Designing a minibinder against a Colwelliaceae DUF2750 protein

How do you grip a surface where acidic side chains, which prefer to stay in water, lie among greasy ones, which prefer to be covered? That is the problem posed by this site on the DUF2750 domain-containing protein from Colwelliaceae.

The target's sequence is MVLIDKNSVNLSDEQRYELFMQNLMAERQAWILTDEHGAVMLTENEEDYVPFWPTEETASLWATDEWDHCQPKLLSFNDIKDKWLPGMEEDELSLIIFPTTALTGQVFHPWEFSQVIEKKLAKLARKN

The starting design, a 64-residue minibinder, is SLPLRGSKDGPVRVFWEGDRLYRLRHYRETLLWELRYRERYPDGGTEPRVEIFPTLAEVRAFVQ

Structure prediction before any mutation:
Amino acid sequence: MVLIDKNSVNLSDEQRYELFMQNLMAERQAWILTDEHGAVMLTENEEDYVPFWPTEETASLWATDEWDHCQPKLLSFNDIKDKWLPGMEEDELSLIIFPTTALTGQVFHPWEFSQVIEKKLAKLARKN
Amino acid sequence: SLPLRGSKDGPVRVFWEGDRLYRLRHYRETLLWELRYRERYPDGGTEPRVEIFPTLAEVRAFVQ
Repeated sequence: MVLIDKNSVNLSDEQRYELFMQNLMAERQAWILTDEHGAVMLTENEEDYVPFWPTEETASLWATDEWDHCQPKLLSFNDIKDKWLPGMEEDELSLIIFPTTALTGQVFHPWEFSQVIEKKLAKLARKN
Repeated sequence: SLPLRGSKDGPVRVFWEGDRLYRLRHYRETLLWELRYRERYPDGGTEPRVEIFPTLAEVRAFVQ
């Protein structure tokens, strides 16, 4: 069982990434932030990122300042794997995983992240 | 100090309409709406497209 709470946001980028991945593979879901126009996207240095969070609470905690009206939205594992990652790859959007309010966090190209997921799925299949 | 979050000219939102992903930005200075998406062709190729609209209603009509 993975325990993720408000104190998890203070962990390092790598620690937050590891918690995110453990939770993703165990709970088969993740969260984005949305409003009436769609999901939050961040832009820095001509690159676009979609932030993902492991839990509703951690996404909600991030939603401050210009994003304080946004609400967490649940994405299923299959939505992420089969819809969002392929679409983001086509549109050249990266992921930022479990970011802080300082916009720090591990970043993945969608193809790269898909490979990580497939490796974890293969590992779980061998254990079964 | 806290770094700035986002960009004043960066994309605001991303959304799906059907099987197509769109990026929508509302420019604060001009009040224009910028819509970005990729056109798909039968041979599998894609091309980026950018459309500028004065109103959100026109964006909505365009994506339908």

All structures here are computed, and all outcomes are estimates drawn from them, untested by experiment. Each trial alters the incumbent, the best design so far, and its swaps carry forward only if they improve on it.

Does swapping tryptophan 16 to glutamate, in the binder's first strand, leave the target bound more firmly? No, far less firmly, by prediction. The tryptophan rests against the target's Lys83, Trp84 and Gly87, while the variant cannot be placed reliably. This helical patch probably needs a broad nonpolar cover, which a carboxylate cannot supply.

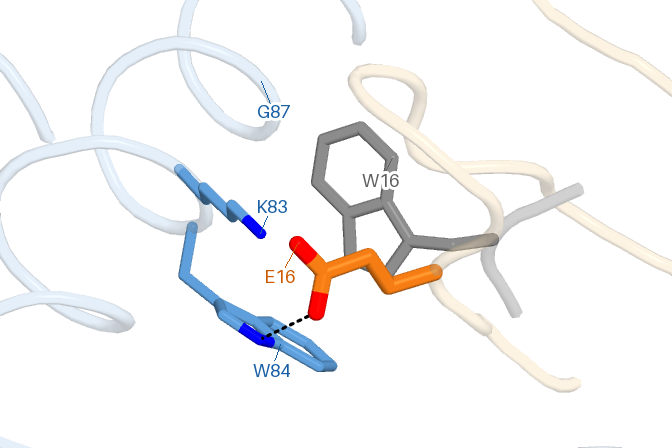
Tryptophan 16 (gray, old) to glutamate (orange, new), with the target's Lys83, Trp84 and Gly87 in blue. The close-ups each come from a single predicted structure, whose polar contacts are dashed; only those that persist from model to model count as bonds in the text.

If we changed loop arginine 5 to methionine and second-strand leucine 21 to valine, should we expect improvement? No, expect a steep decline. The arginine pairs with the target's Asp65 and leans on its Trp67, and the leucine meets its Asp91. The variant has no dependable bound arrangement, so this trial cannot divide the blame.

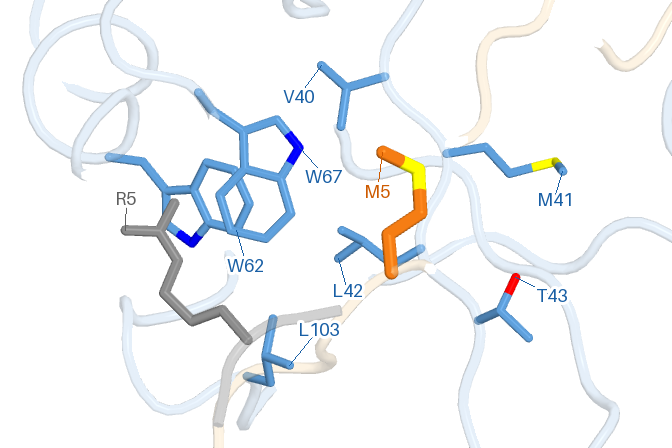
Arginine 5 to methionine, overlaid on the earlier pose, near the target's Thr43, Trp62 and Trp67.

What do loop leucine 4 to proline and third-strand arginine 40 to histidine do to binding? They strengthen predicted binding, and both carry forward. The leucine grazes the target's Leu103, while the proline has no consistent partner. The histidine replaces a salt bridge to the target's Glu90 with a hydrogen bond and close packing, and binder Arg38 gains a salt bridge to target Asp91. Proline may stiffen the loop, but neither swap can be credited alone.

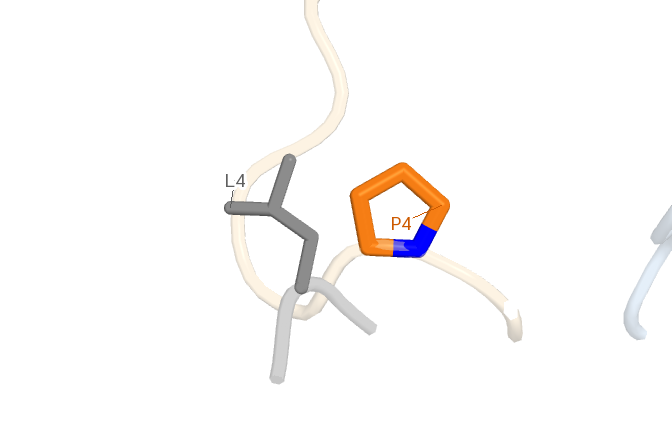
Leucine 4 to proline, with no target residue near enough to draw.

Is changing serine 1 to phenylalanine, at the chain's tip, along with first-strand arginine 13 to glutamate harmful or helpful? Very harmful, the prediction says. The serine has no regular contact, but the arginine lies along target residues 37 to 40 and pairs with target Asp35. No trustworthy complex emerges. Repulsion between glutamate and that aspartate is plausible, though the phenylalanine may contribute.

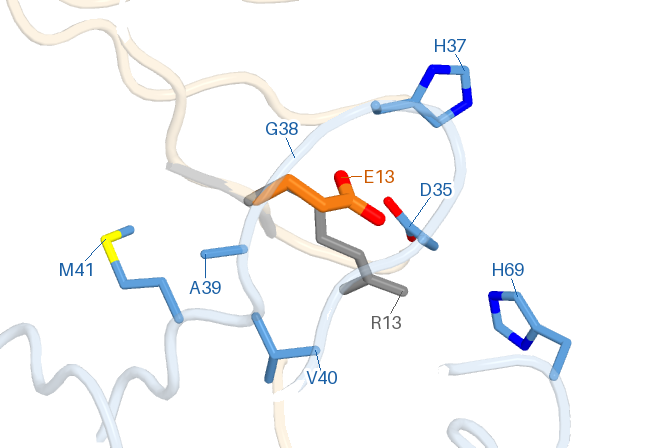
Arginine 13 to glutamate, beside the target's Asp35, His37 and Ala39.

Would serine 1 to arginine keep, gain or lose binding? It is predicted to keep it, so the incumbent stays. The new residue forms a backbone hydrogen bond with the target's Thr104, a link that requires no arginine side chain and brings no evident advantage here.

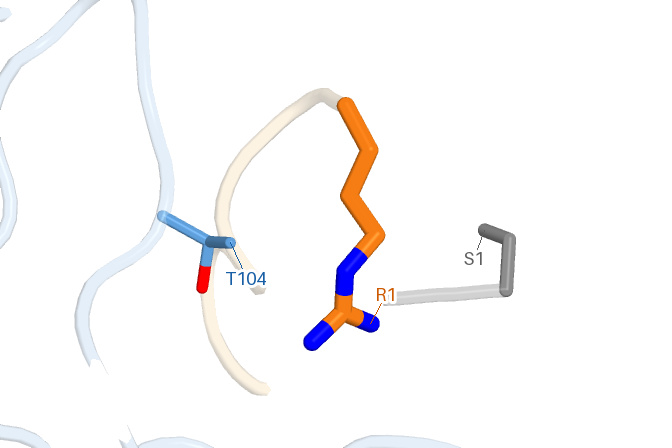
Serine 1 to arginine, with the old binder overlaid on the new pose, beside the target's Thr104.

How would you describe the impact of arginine 60 to histidine, in the binder's helix? Negligible, most likely. Neither residue holds a lasting contact with the target, which probably explains the indifference. Binder Arg38 loses a hydrogen bond to the backbone of target Glu90 at no apparent cost.

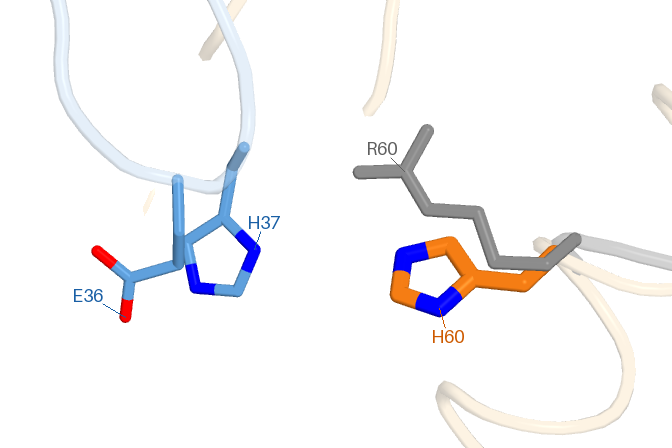
Arginine 60 to histidine, with the target's Glu36 and His37.

Does arginine 23 to glutamate, in the second strand, hold the target more firmly than the incumbent does? No, less firmly in the model. The arginine touches the target's Met41 and Leu93 and pairs with its Asp48. Glutamate keeps the Met41 contact but brings negative charge near the target's Asp48 and Asp91, suggesting repulsion.

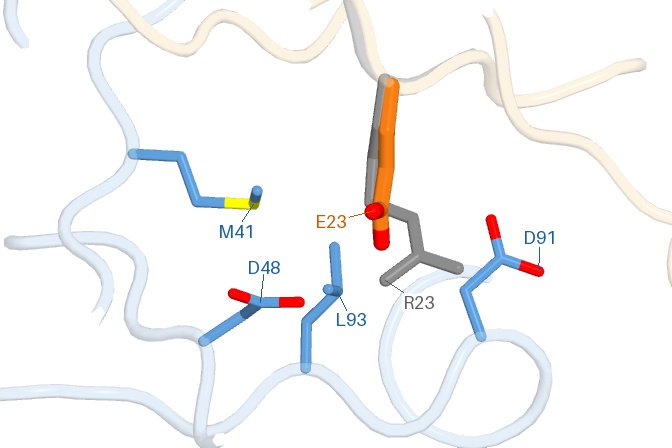
Arginine 23 to glutamate, among the target's Met41, Asp48, Asp91 and Leu93.

If we introduced arginine 13 to tryptophan, should the binder improve? Yes, improvement is expected, and this becomes the incumbent. Tryptophan trades the salt bridge with target Asp35 for a hydrogen bond and still covers the target's His37, Gly38 and Ala39. Positive charge is apparently dispensable here when a broad ring supplies both surface and a hydrogen-bond donor.

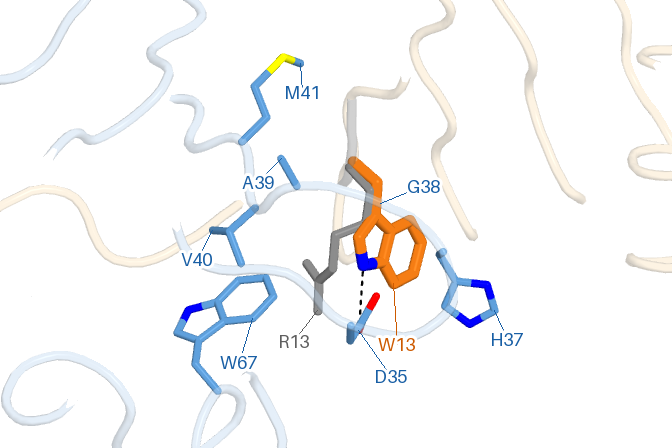
Arginine 13 to tryptophan, with the target's Asp35, His37, Gly38 and Ala39.

What happens with arginine 23 to proline and arginine 25 to tyrosine, both in the second strand? Predicted binding weakens greatly. Position 23 gives up the target's Met41 and Asp48, and the tyrosine picks up both, where its predecessor only brushed target Thr43. Proline lacks a backbone amide hydrogen and may distort the strand, although the swaps are not separated.

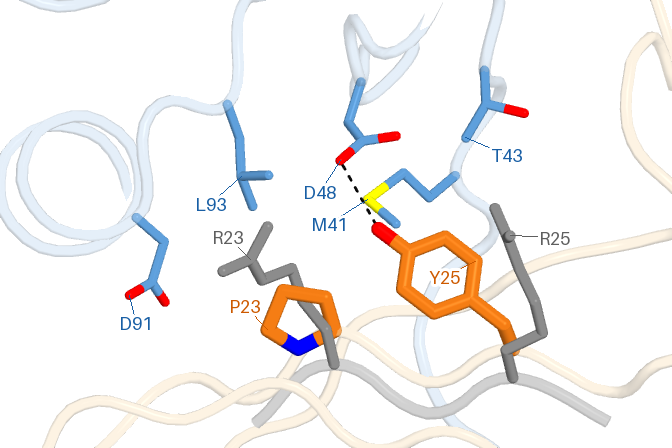
Arginine 23 to proline and arginine 25 to tyrosine, near the target's Met41, Thr43 and Asp48.

Is arginine 25 to proline harmful or helpful to the complex? Severely harmful, as modelled. A glancing contact with target Thr43 disappears, binder Trp13 leaves target Ala39, and binder Arg38 loses its salt bridge. Since the replaced arginine touches so little, a disturbed strand seems the likelier cause.

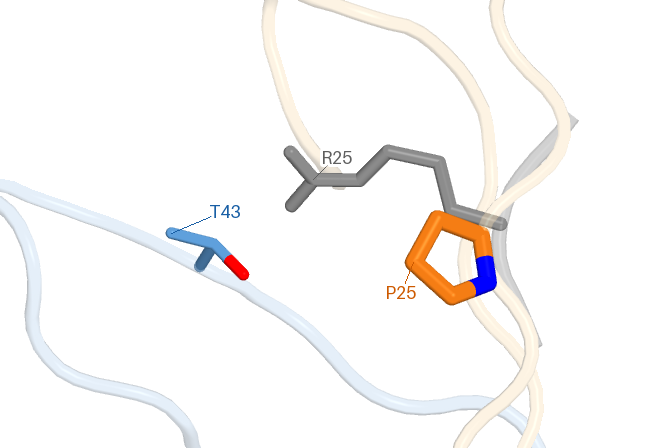
Arginine 25 to proline, beside the target's Thr43.

Should leucine 21 to valine, now on its own, keep, gain or lose binding? It is expected to lose a great deal. Leucine reaches the target's Gly87 and Asp91, whereas the shorter valine reaches only Asp91, so reach probably matters. This swap could explain much of the earlier decline when it accompanied methionine at position 5.

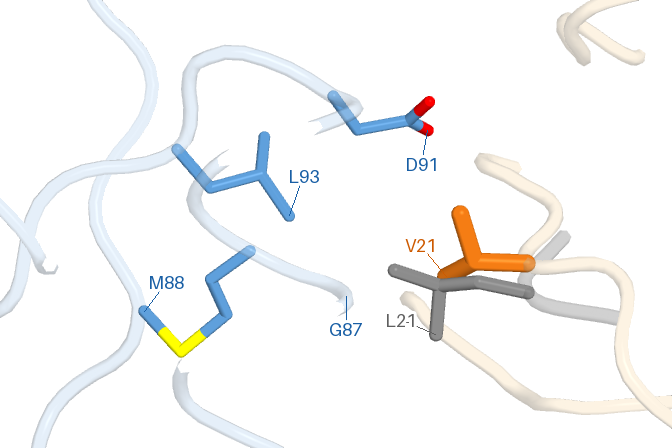
Leucine 21 to valine, with the target's Gly87, Met88, Asp91 and Leu93.

What is the impact of first-strand valine 12 to glutamate with third-strand arginine 38 to lysine? Negligible, most likely. Glutamate preserves valine's backbone hydrogen bond and packing with target Met41, and a new hydrogen bond to target Thr43 may offset its nearness to target Asp48. Lysine bonds to the backbone of target Glu90 and forgoes the salt bridge to target Asp91, which therefore looks optional.

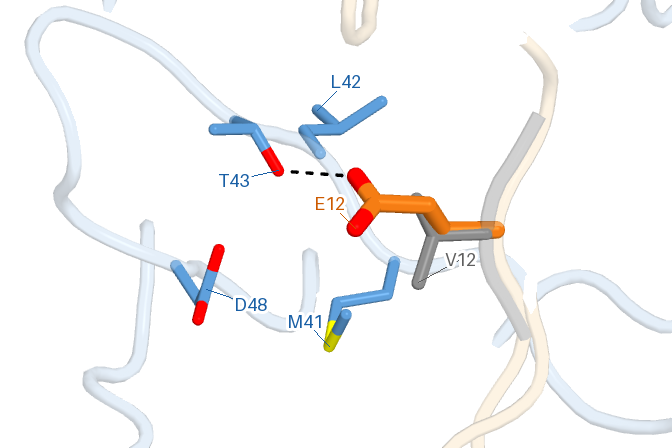
Valine 12 to glutamate, near the target's Met41, Thr43 and Asp48.

Do arginine 23 to alanine and arginine 60 to glutamate leave the target bound more firmly? No, just about as firmly, by prediction. Alanine retains only a faint touch on target Met41, and position 60 loses a marginal one on target Glu36. The salt bridge to target Asp48 is hardly missed, suggesting that glutamate at 23 suffers mainly from the charge it adds.

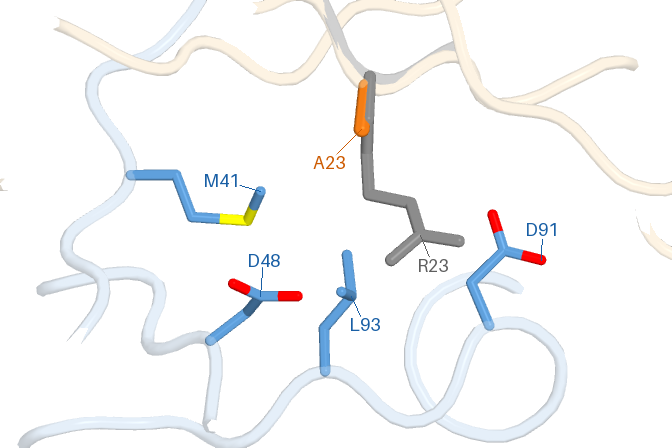
Arginine 23 to alanine, among the target's Met41, Asp48, Asp91 and Leu93.

If we changed leucine 56 to tyrosine, in the helix, should we expect a better binder? Yes, improvement is expected, and the swap is kept. Tyrosine maintains leucine's contact with target His37 and adds a hydrogen bond to the backbone of target Glu36, while binder Leu24 also settles against that histidine. A ring tipped with a hydroxyl seems well suited to this polar loop.

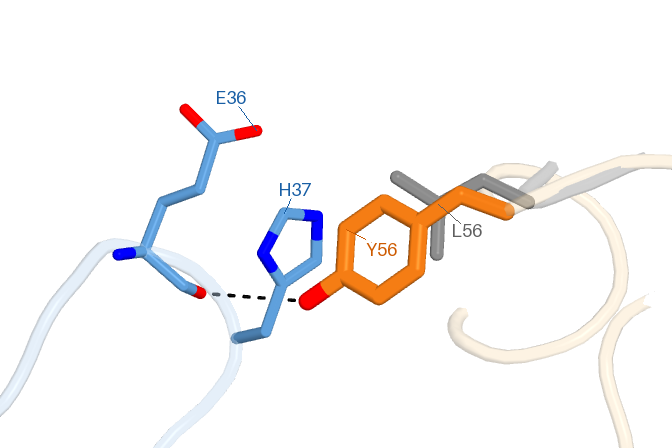
Leucine 56 to tyrosine, beside the target's Glu36 and His37.

What does leucine 21 to tyrosine do to binding? It sharply weakens computed binding. Tyrosine keeps the target's Gly87 and Asp91, adds its Met88 and hydrogen-bonds to that aspartate, so local contacts do not explain the result. Farther away, binder Ser1 and Pro3 lose their hold on the target loop around Thr104. Perhaps the larger ring shifts how the binder sits.

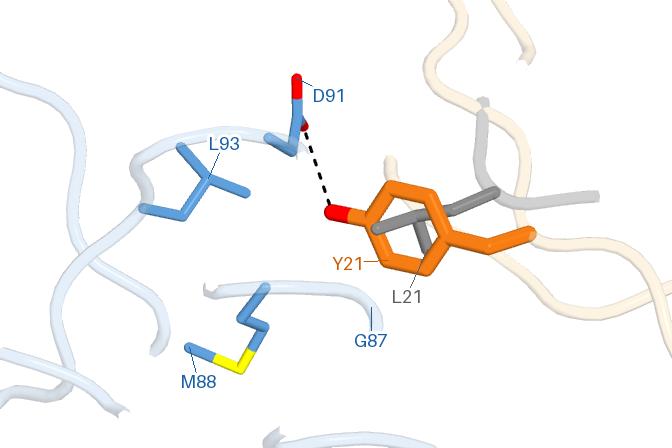
Leucine 21 to tyrosine, with the target's Gly87, Met88 and Asp91.

Is tryptophan 13 to asparagine with second-strand leucine 24 to aspartate harmful or helpful? Very harmful, according to the model. Asparagine still hydrogen-bonds to target Asp35 and adds bonds to the target's backbone, but no longer covers its Val40. Aspartate only skims target His37, where leucine sat snugly. Lost nonpolar cover may outweigh the new bonds, with each swap's share unknown.

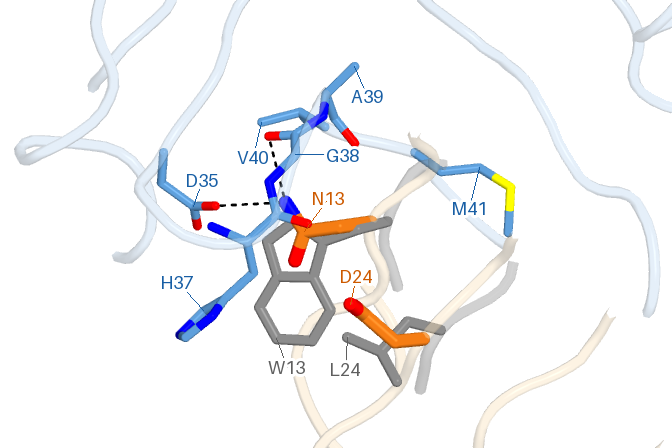
Tryptophan 13 to asparagine and leucine 24 to aspartate, near the target's Asp35, His37 and Val40.

Would tryptophan 16 to phenylalanine with tyrosine 56 back to leucine keep, gain or lose binding? It is predicted to lose binding. The smaller ring still meets the target's Lys83 and Trp84 but misses its Gly87, and leucine drops the bond to its Glu36. Undoing the tyrosine could explain the decline by itself, so phenylalanine's effect remains uncertain.

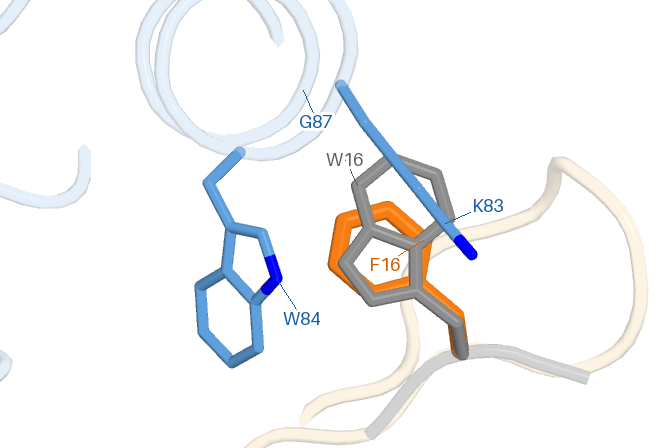
Tryptophan 16 to phenylalanine, with the target's Lys83, Trp84 and Gly87.

The best design overall carries leucine 4 to proline, arginine 13 to tryptophan, arginine 40 to histidine and leucine 56 to tyrosine. It ranks far above the start, with a confidently predicted interface.

Its sequence is SLPPRGSKDGPVWVFWEGDRLYRLRHYRETLLWELRYREHYPDGGTEPRVEIFPTYAEVRAFVQ

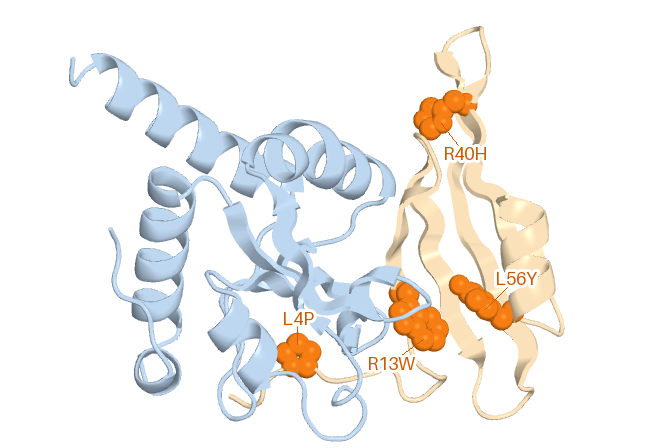
The whole final complex, with the target pale blue, the binder pale orange and side chains that differ from the start as orange spheres.

What, then, does this target want? The predictions favor a first strand whose positions 12 and 14 pair backbone to backbone with the target's Met41 and Ala39. Around that, they favor a broad hydrogen-bonding side chain at binder position 13, a large aromatic at 16, tyrosine at 56, and leucine at 21, where both a smaller and a larger replacement fare badly. Binder Pro4 and His40 are favored as a pair, the first finally nestling against the target's Leu42, Tyr49 and Ile96 and the second bonding to its Glu90.

The predictions disfavor glutamate at binder positions 16 and 23, probably also at 13, and proline in the second strand. They tolerate losing several salt bridges, so on this acidic surface a close fit appears to count for more than positive charge.